# Designing a nanobody against a DUF1775 domain-containing protein

Target, a DUF1775 domain-containing protein from an Actinomycetota bacterium: MKKRIVILAAILTMVGLTPSSAHVGANLRGFSDVAGQSSTVYLRLGHGCTDGKNYFGTSSFEVVVPIEAGTPRPEFKAGWRAKVVPSAEKNDKGVALSNKITWTAKSPLQAIDHGTFAEFAFQVRWSAAITAVTKVAFPTTQVCKRGLQDFDTKKKAPNDFFLKWIITDGSTLAATADTEFGPAPTVTVKPAA

Starting nanobody, numbered sequentially along the chain: QVQLVESGGGLVQPGGSLRLSCVASGFTVSSYTMNWFRQAPGKEREFVAGVLRDDGSTYYADSVKGRFTVSRDDAKNTVYLQMNSLKPEDTGVYYCKRIRLDPAYDLWGQGTQVTVSS

The predicted pose of the binder on its target:
């Protein structure tokens, strides 16, 4: 890394080096990483979106919480609405395989500005059925609003931009015009002693 | 292994023209906004022109409007910068840049030198 500004200028022009750890990341802030115990997961959102001409703030943040983390309780965020919806998919005992948390800004003024960071937190209970060190992924979708339809051009309003932090296997997914993909935040959970 | 390779720079007299090419490998250019930047000696890189993702709308720095045209050829996975009515102030290294929605992932080309002098 030491000469990477010079080498990265040459390598980024030819190969591209992504530091990836600055994506949406998970932190427990000292809460438990042990099976069977309650915890709090903090997901850090570091910035909004850009299309190269403009910058856009974050207006919605969505997290898929897998059954290994139980039913989550989202942290209150002033100016945003939080909603939890269980998946239609269930296990043999009728328990939802995941729960989706969505935080949505109540108005454009409540969107998280591109130049700032924020954290989205939720309480969990790690499944007691975890018997080995397990990396639990929290697939996340960040939505950046682009604005209202432009009456002067008669064009339809553009789609929002989506950053989907959903990759769990180190692969890449091809971007579309309004959507890009990155690694899902994860928490490593230890079995109970 | 994604990369951008610029070409087409050179020495040209004032009032002349050049066409720069930026060939992309490892990704589809139409999925990304593609920008041109330039850097004069001792100065910071400055925006020149861009073509937006999806609809291909173009936009320009005021200093080049009416003289430069950016375009995209999806079949060749290439972005062009047609530079007309060149001035000594246009001298610099011209860079192609792929814009990600997440700016931490932006990708630069190696640059191509443009020199406008008599």
């Amino acid at each position: 890394m030491k000469k990477r500004i010079v080498i990265l200028a040459a390598i980024l022009t030819m190969v591209g080096l992504t530091p990836s750890s600055a994506h949406v990341g998970a932190n427990l802030r000292g809460f438990s990483d042990v099976a069977g115990q309650s915890s709090t997961v903090y997901l850090r959102l570091g910035h909004g979106c850009t299309d190269g001409k403009n910058y856009f703030g974050t207006s919605s943040f969505e997290v898929v919480v897998p059954i290994e983390a139980g039913t989550p309780r989202p942290e209150f965020k002033a100016g945003w609405r939080a909603k939890v919806v269980p998946s239609a998919e269930k296990n043999d005992k009728g328990v939802a395989l995941s729960n989706k948390i969505t935080w949505t800004a109540k108005s454009p003024l409540q969107a998280i500005d591109h130049g700032t960071f924020a954290e989205f937190a939720f309480q969990v209970r790690w499944s007691a059925a975890i018997t080995a060190v397990t990396k639990v992924a929290f697939p996340t979708t960040q939505v950046c609003k682009r604005g209202l339809q432009d009456f002067d051009t008669k064009k339809k309003a553009p789609n929002d931009f989506f950053l989907k932090w959903i990759i769990t296997d180190g692969s890449t997914l091809a971007a579309t015009a309004d959507t890009e993909f990155g690694p899902a935040p994860t928490v490593t959970v230890k079995p109970a002693a | 292994q994604v990369q951008l390779v610029e070409s087409g720079g050179g020495l040209v007299q004032p009032g002349g023209s050049l066409r720069l090419s930026c060939v992309a490998s490892g990704f589809t250019v139409s999925s990304y906004t593609m920008n041109w930047f330039r850097q004069a000696p001792g100065k910071e890189r400055e925006f020149v022109a861009g073509v937006l993702r999806d609809d291909g709308s173009t936009y320009y720095a005021d200093s080049v409007k009416g003289r430069f045209t950016v375009s995209r050829d999806d079949a060749k996975n290439t972005v062009y910068l047609q530079m007309n009515s060149l001035k000594p102030e246009d001298t610099g290294v011209y860079y192609c840049k792929r814009i990600r929605l997440d700016p931490a992932y932006d990708l630069w080309g190696q640059g191509t030198q443009v020199t406008v002098s008599s």

All structures and binding effects described here come from computation, not measurement.

## CDR1 beside the target's Ala175

The first trial substitutes Ser31→Val in the nanobody's CDR1, and computed binding goes up. Serine touches the target's Ala175 and Thr176 and hydrogen-bonds to the Ala175 backbone. Valine gives up the bond but keeps both neighbours, which suggests that a small nonpolar surface is worth more here than a hydroxyl. This variant becomes the incumbent, the best design so far and the basis for the next trial.

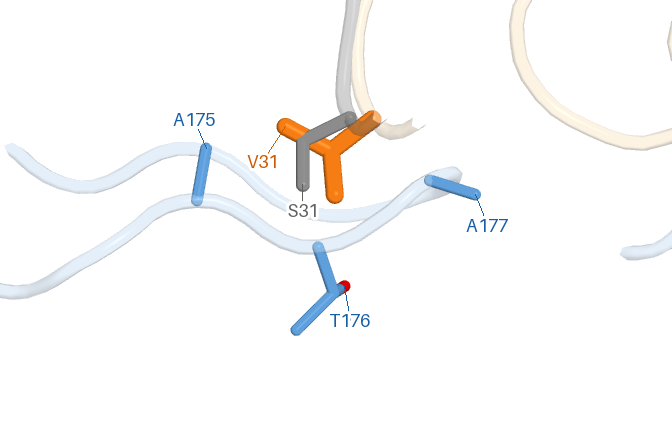
Ser31→Val beside target Ala175, Thr176 and Ala177, with the old side chain gray, the new one orange and target residues blue. Dashes in these pictures mark polar contacts in a single prediction; some don't hold up in repeat predictions, and the text doesn't count them.

## CDR3 and the target's His47–Lys53 loop

With Asp102→Glu and Pro103→Thr in CDR3, predicted affinity decreases sharply. In the incumbent, Asp102 hydrogen-bonds to the target's His47 and touches Leu163, while Pro103 rests against His47 and Thr50. The variant has no reliable placement on the target. Lengthening the acid while removing proline's backbone restraint may reshape the loop, but the effects cannot be separated.

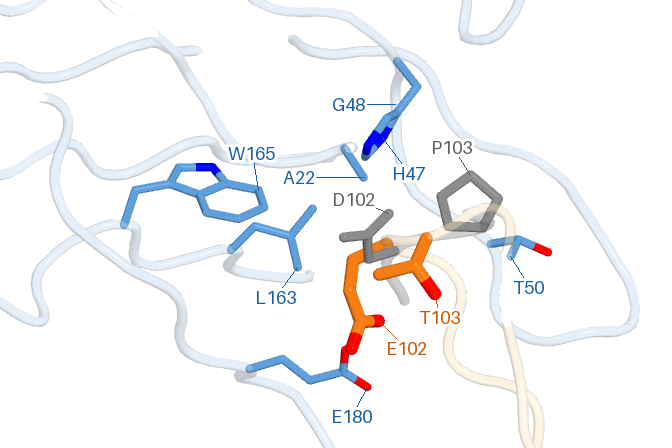
Asp102→Glu and Pro103→Thr, overlaid on the earlier pose near target His47, Thr50 and Leu163.

Next come Tyr59→Thr in CDR2 and Arg100→Lys in CDR3. Computed binding goes far down. Tyr59 lies against the target's Gly52 and Lys53, hydrogen-bonding to the Gly52 backbone, and Arg100 forms a salt bridge with the target's Glu180. Both replacements are shorter and might fall short of these partners, though the variant's position is too uncertain to tell.

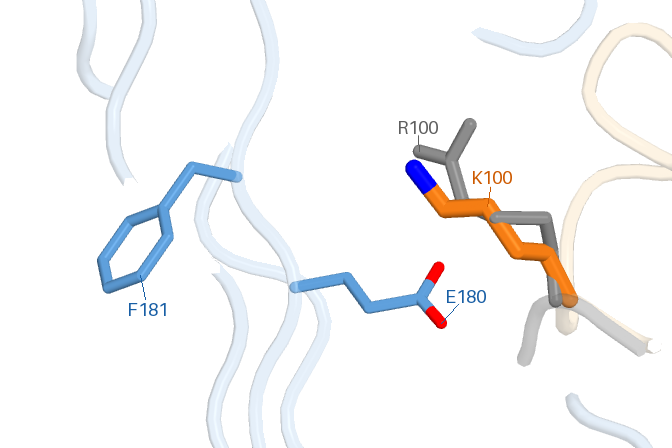
Arg100→Lys, overlaid on the earlier pose beside target Glu180 and Phe181.

Pairing Arg100→Lys with Ala104→Ser, also in CDR3, increases predicted affinity. Lysine still touches the target's Glu180, but without the salt bridge. Serine keeps alanine's contact with the target's Ala22 and adds a hydrogen bond to His47, while the nanobody's Asn35 loses its bond to the target's Gly52 backbone.

The new hydroxyl is a plausible source of the gain, although neither substitution is isolated. Since lysine is tolerated here, Tyr59→Thr looks the likelier cause of the preceding loss. Lys100 and Ser104 join Val31 in the incumbent.

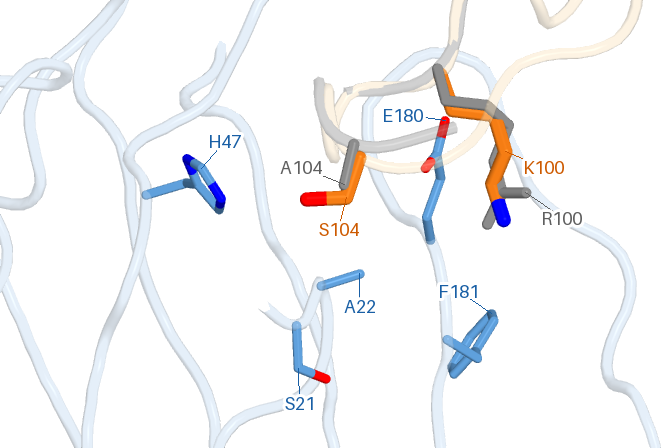
Arg100→Lys and Ala104→Ser with target Ala22, His47 and Glu180.

The same positions now receive Lys100→His and Ser104→Lys, and computed binding goes down steeply. No dependable complex emerges. Histidine may fit less well than a flexible lysine against the target's Glu180, and a long, charged chain may be too big for serine's place beside Ala22 and His47.

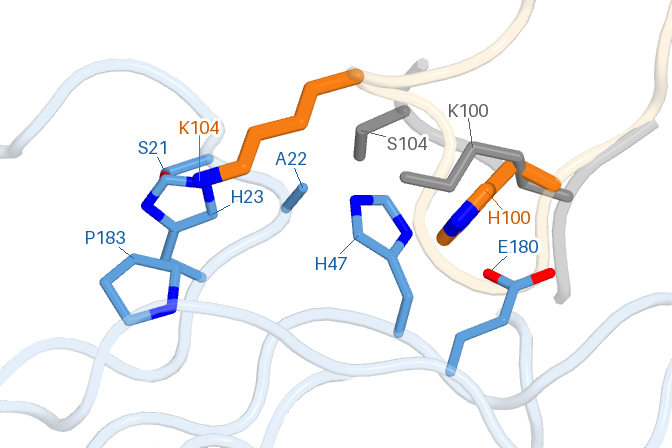
Lys100→His and Ser104→Lys, overlaid on the earlier pose near target Ala22, His47 and Glu180.

Under Asp102→Glu alone, predicted affinity decreases. In the current incumbent, aspartate touches only the target's Leu163. Glutamate trades that for a hydrogen bond to His23 and contact with His47 and Trp165, while the nanobody's Ser104 loses contact with the target's Ala22. The extra methylene seems to disturb the loop's seating, so new contacts need not mean a better design.

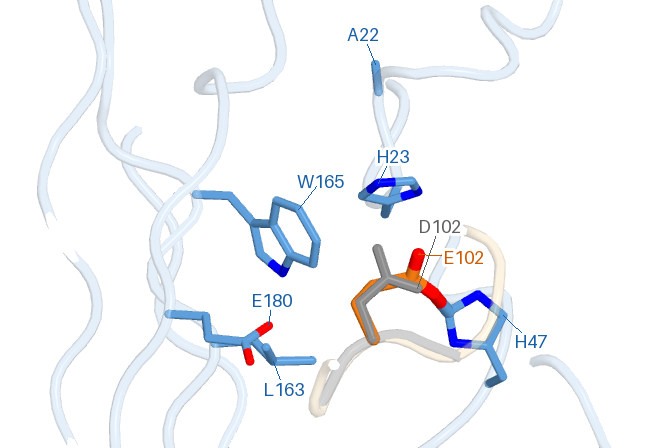
Asp102→Glu among target His23, His47, Leu163 and Trp165.

## CDR1 side chains facing Ala175 and Thr176

Val31→Ile enlarges the CDR1 side chain by one carbon, and computed binding goes down. Both residues touch the target's Ala175 and Thr176, so the contacts do not explain the difference. With valine ahead of both serine and isoleucine, the site may prefer a compact nonpolar group.

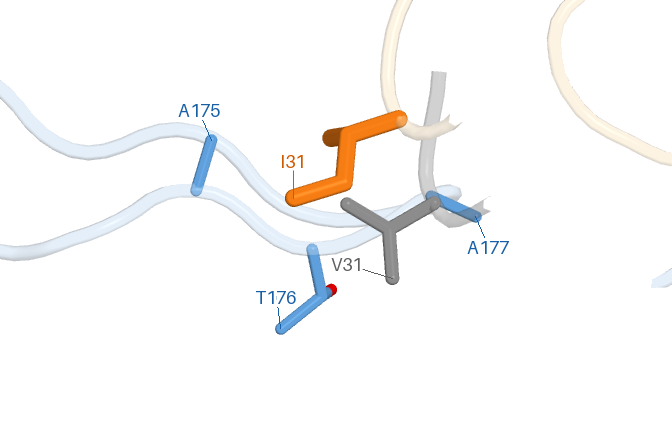
Val31→Ile beside target Ala175, Thr176 and Ala177.

One position along, Tyr32→Asp brings a large decrease in predicted affinity. Tyrosine leans against the target's Ala175, whereas the variant cannot be positioned with confidence. Aspartate removes a broad aromatic surface and introduces negative charge near the target's Glu180, and either could be costly.

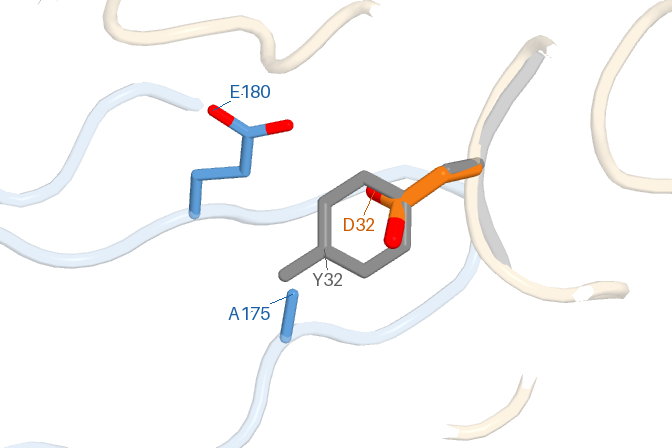
Tyr32→Asp, overlaid on the earlier pose near target Ala175 and Glu180.

## Around the target's Phe161 and Glu180

The next trial combines Lys100→Arg and Leu101→Trp in CDR3. Computed binding goes down heavily. Lys100 touches the target's Glu180, and Leu101 nestles among Phe161, Leu163, Thr179 and Glu180, with backbone hydrogen bonds linking it to Thr50 and Glu180. The variant yields no trustworthy arrangement. Because earlier designs accommodate Arg100, suspicion falls on tryptophan, whose double ring may overfill the site.

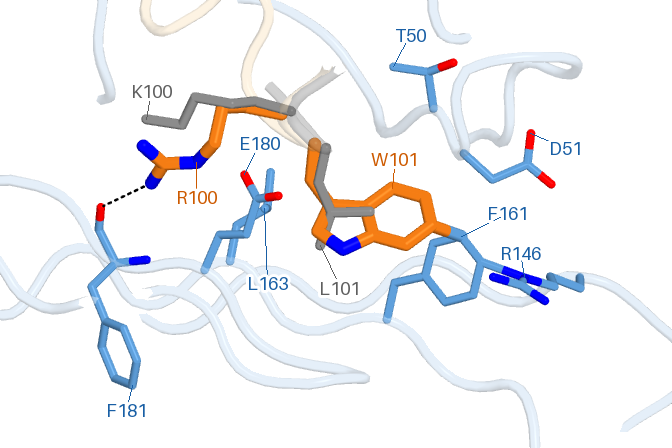
Lys100→Arg and Leu101→Trp near target Thr50, Phe161, Leu163 and Glu180.

When Val31→Thr in CDR1 accompanies Arg53→Tyr in CDR2, predicted affinity decreases greatly. Arg53 touches the target's Phe161, hydrogen-bonds to the backbone of Thr176 and Ala177, and forms a salt bridge with Glu180. Neutral tyrosine could hardly reproduce this network, while threonine keeps valine's shape but adds polarity beside Ala175 and Thr176. Losing arginine seems the greater disruption, though the complex is too uncertain to confirm it.

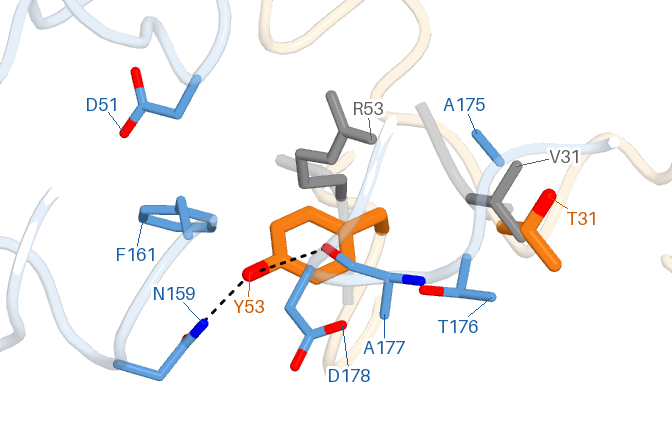
Val31→Thr and Arg53→Tyr near target Phe161, Ala175, Thr176 and Ala177.

## CDR1, CDR2 and the target's Asp51–Lys53

Tyr32→Asn in CDR1 and Leu52→Arg in CDR2 send computed binding far down. Asparagine leaves the target's Ala175 and only grazes Glu180. Where leucine lies against the target's Asp51 and Lys53, arginine forms a salt bridge with Asp51 but also approaches the positively charged Arg146.

The nanobody's Arg53 and Leu101 also lose contact with the target's Phe161 and Leu163, respectively. Repulsion and lost packing may together outweigh the salt bridge, a reason to inspect all the neighbours of any new charge.

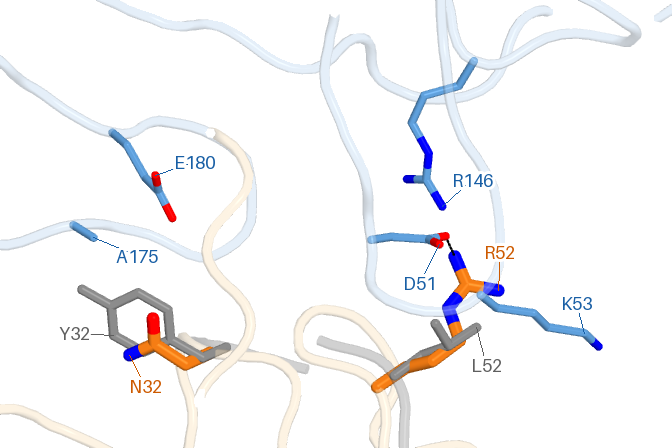
Tyr32→Asn and Leu52→Arg with target Asp51, Lys53, Arg146, Ala175 and Glu180.

At the same sites, Tyr32→Pro and Leu52→Phe decrease predicted affinity by a wide margin. Proline makes no consistent contact with the target, while phenylalanine keeps leucine's partners, Asp51 and Lys53. The nanobody's Arg53 now touches the target's Asp51 but loses its bond to the Thr176 backbone, and Leu101 picks up the target's Asp178. Losing the tyrosine and constraining CDR1 may shift the interface, although phenylalanine's bulk could contribute.

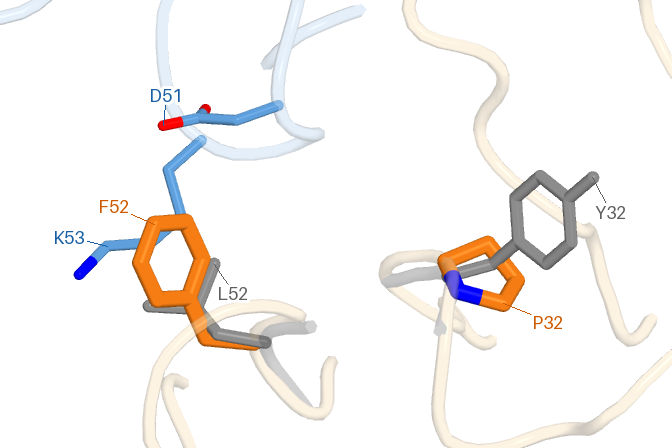
Tyr32→Pro and Leu52→Phe with target Asp51 and Lys53, the old nanobody overlaid on the new pose.

For Thr33→Ser in CDR1 with Tyr59→Asn in CDR2, computed binding goes down sharply. Thr33 touches the target's Asp51 and hydrogen-bonds to its backbone, and Tyr59 does likewise at Gly52 while also touching Lys53. The variant's binding mode is unresolved. Serine retains a hydroxyl, but asparagine lacks tyrosine's reach and ring, so position 59 is again a suspect without being isolated.

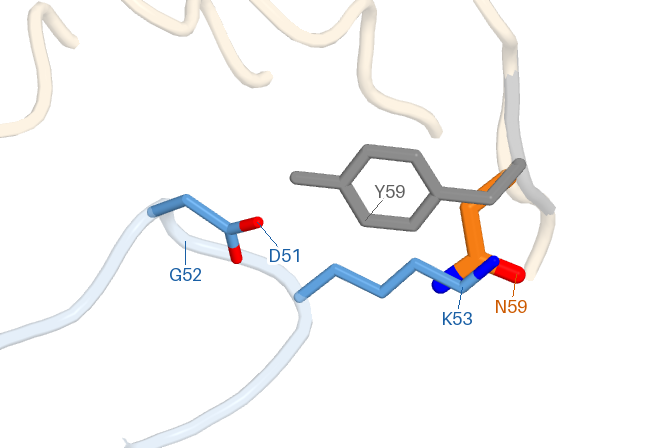
Tyr59→Asn, overlaid on the earlier pose beside target Asp51, Gly52 and Lys53.

## CDR3 from the target's His23 to Glu180

Back in CDR3, Lys100→Gln and Leu101→Tyr produce a steep decrease in predicted affinity. Again the nanobody finds no well-defined position. Glutamine removes a positive charge beside the target's Glu180, and tyrosine brings a rigid ring and a hydroxyl to leucine's place against Phe161 and Leu163. Either could be responsible.

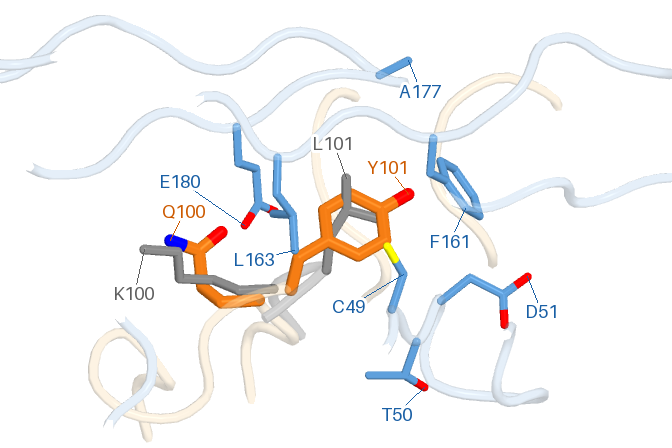
Lys100→Gln and Leu101→Tyr, overlaid on the earlier pose near target Thr50, Phe161, Leu163 and Glu180.

Tyr105→Lys changes a single CDR3 residue, and computed binding goes a long way down. Tyrosine touches the target's Ala22 and His23 and hydrogen-bonds to His23. With lysine, no credible complex is predicted. A flexible, charged chain apparently cannot replace a flat ring that supplies both packing and a hydroxyl.

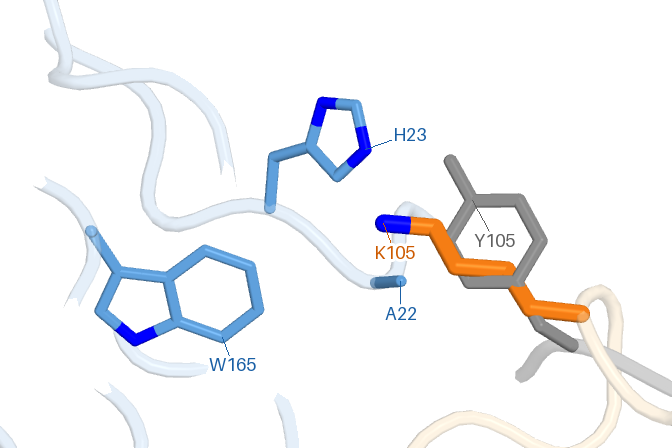
Tyr105→Lys, overlaid on the earlier pose near target Ala22, His23 and Trp165.

Predicted affinity decreases greatly with Leu52→Ile in CDR2 plus Leu101→Phe in CDR3. Isoleucine, which branches closer to the backbone, only brushes the target's Asp51 and Lys53. Phenylalanine keeps leucine's partners and backbone bonds, adding the target's Cys49 and Asp178. However, the nanobody's Arg53 and Asp102 lose contact with the target's Phe161 and Leu163, respectively, so the ring may be displacing its neighbours.

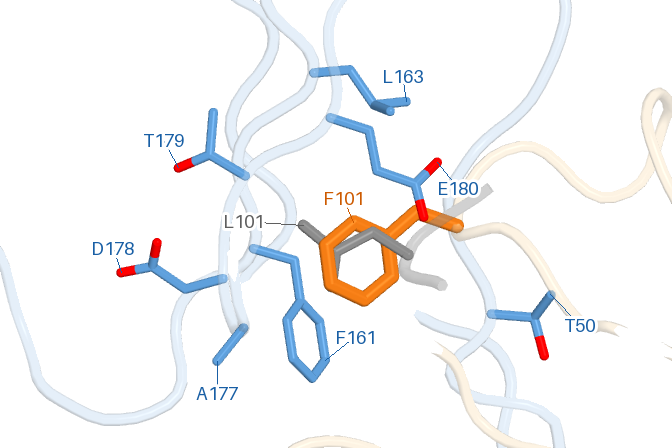
Leu101→Phe among target Thr50, Phe161, Leu163, Asp178, Thr179 and Glu180.

Another trial joins Tyr32→Met in CDR1 to Lys100→Tyr in CDR3, and computed binding goes down markedly. The variant's placement is unreliable. Methionine is nonpolar but lacks the flat face that tyrosine offers the target's Ala175, while Tyr100 puts a neutral ring beside the acidic Glu180. Both are plausible liabilities.

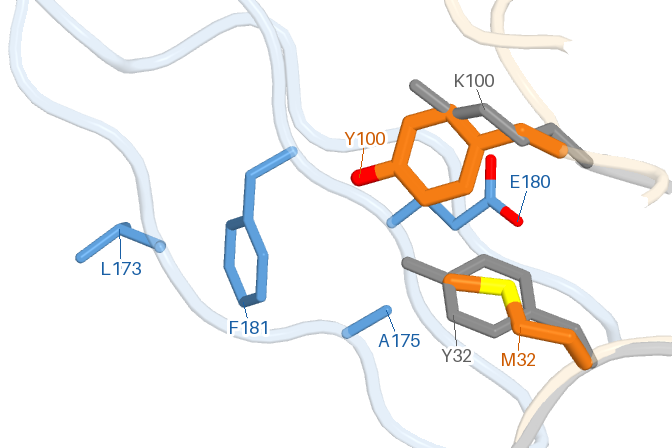
Tyr32→Met and Lys100→Tyr, overlaid on the earlier pose near target Ala175 and Glu180.

Made on its own, Leu101→Phe gives a large decrease in predicted affinity. The backbone bonds to the target's Thr50 and Glu180 persist, and the ring gains Cys49 and Asp178 but loses Thr179. The nanobody's Arg53 again parts from the target's Phe161. Phenylalanine therefore suffices for a large loss without Ile52. Together with the tryptophan and tyrosine variants, this suggests a site shaped for leucine and poorly suited to aromatic rings.

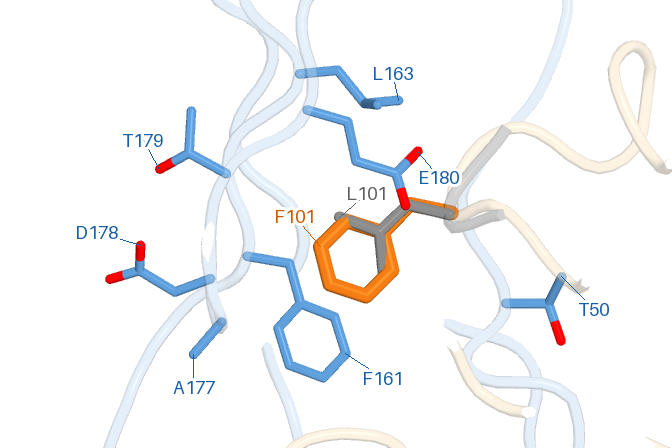
Leu101→Phe alone, with target Thr50, Phe161, Leu163, Asp178, Thr179 and Glu180.

## The interface as a whole

The best design overall carries Ser31→Val, Arg100→Lys and Ala104→Ser. Its predicted affinity is far higher than the starting nanobody's, and its modelled interface is moderately confident.

Final nanobody: QVQLVESGGGLVQPGGSLRLSCVASGFTVSVYTMNWFRQAPGKEREFVAGVLRDDGSTYYADSVKGRFTVSRDDAKNTVYLQMNSLKPEDTGVYYCKRIKLDPSYDLWGQGTQVTVSS

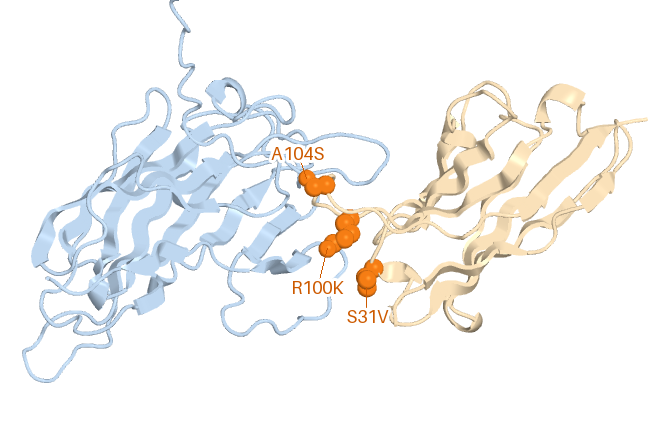
The final complex, with the target pale blue, the nanobody pale orange and side chains that differ from the start as orange spheres.

In CDR3, the predictions favor leucine at 101, against the target's Phe161 and Leu163 and held by backbone bonds to Thr50 and Glu180. They also favor the shorter acid at 102 and tyrosine at 105, facing the target's Ala22 and His23. Lys100 beside the target's Glu180 and a small hydroxyl at 104 for His47 are supported as a pair.

In CDR1, the target's Ala175 and Thr176 appear to want a compact nonpolar residue at 31, with tyrosine beside it at 32.

Other positions are worth preserving on less direct evidence, since they change only in pairs. The nanobody's Thr33, Leu52 and Tyr59 cover the target's Asp51–Lys53 stretch, and Pro103 meets His47. The nanobody's Arg53 supplies positive charge for the target's Glu180 and hydrogen bonds for the Thr176–Ala177 backbone. Its Asp54, never varied, forms a salt bridge with the target's Arg146.

The predictions argue against aromatic rings at 101, extra length at 31 or 102, aspartate at 32 and lysine at 105. More tentatively, they discourage shortening Tyr59, enlarging Ser104 or placing positive charge near the target's Arg146. Overall, they favor small adjustments that leave neighbouring contacts largely in place.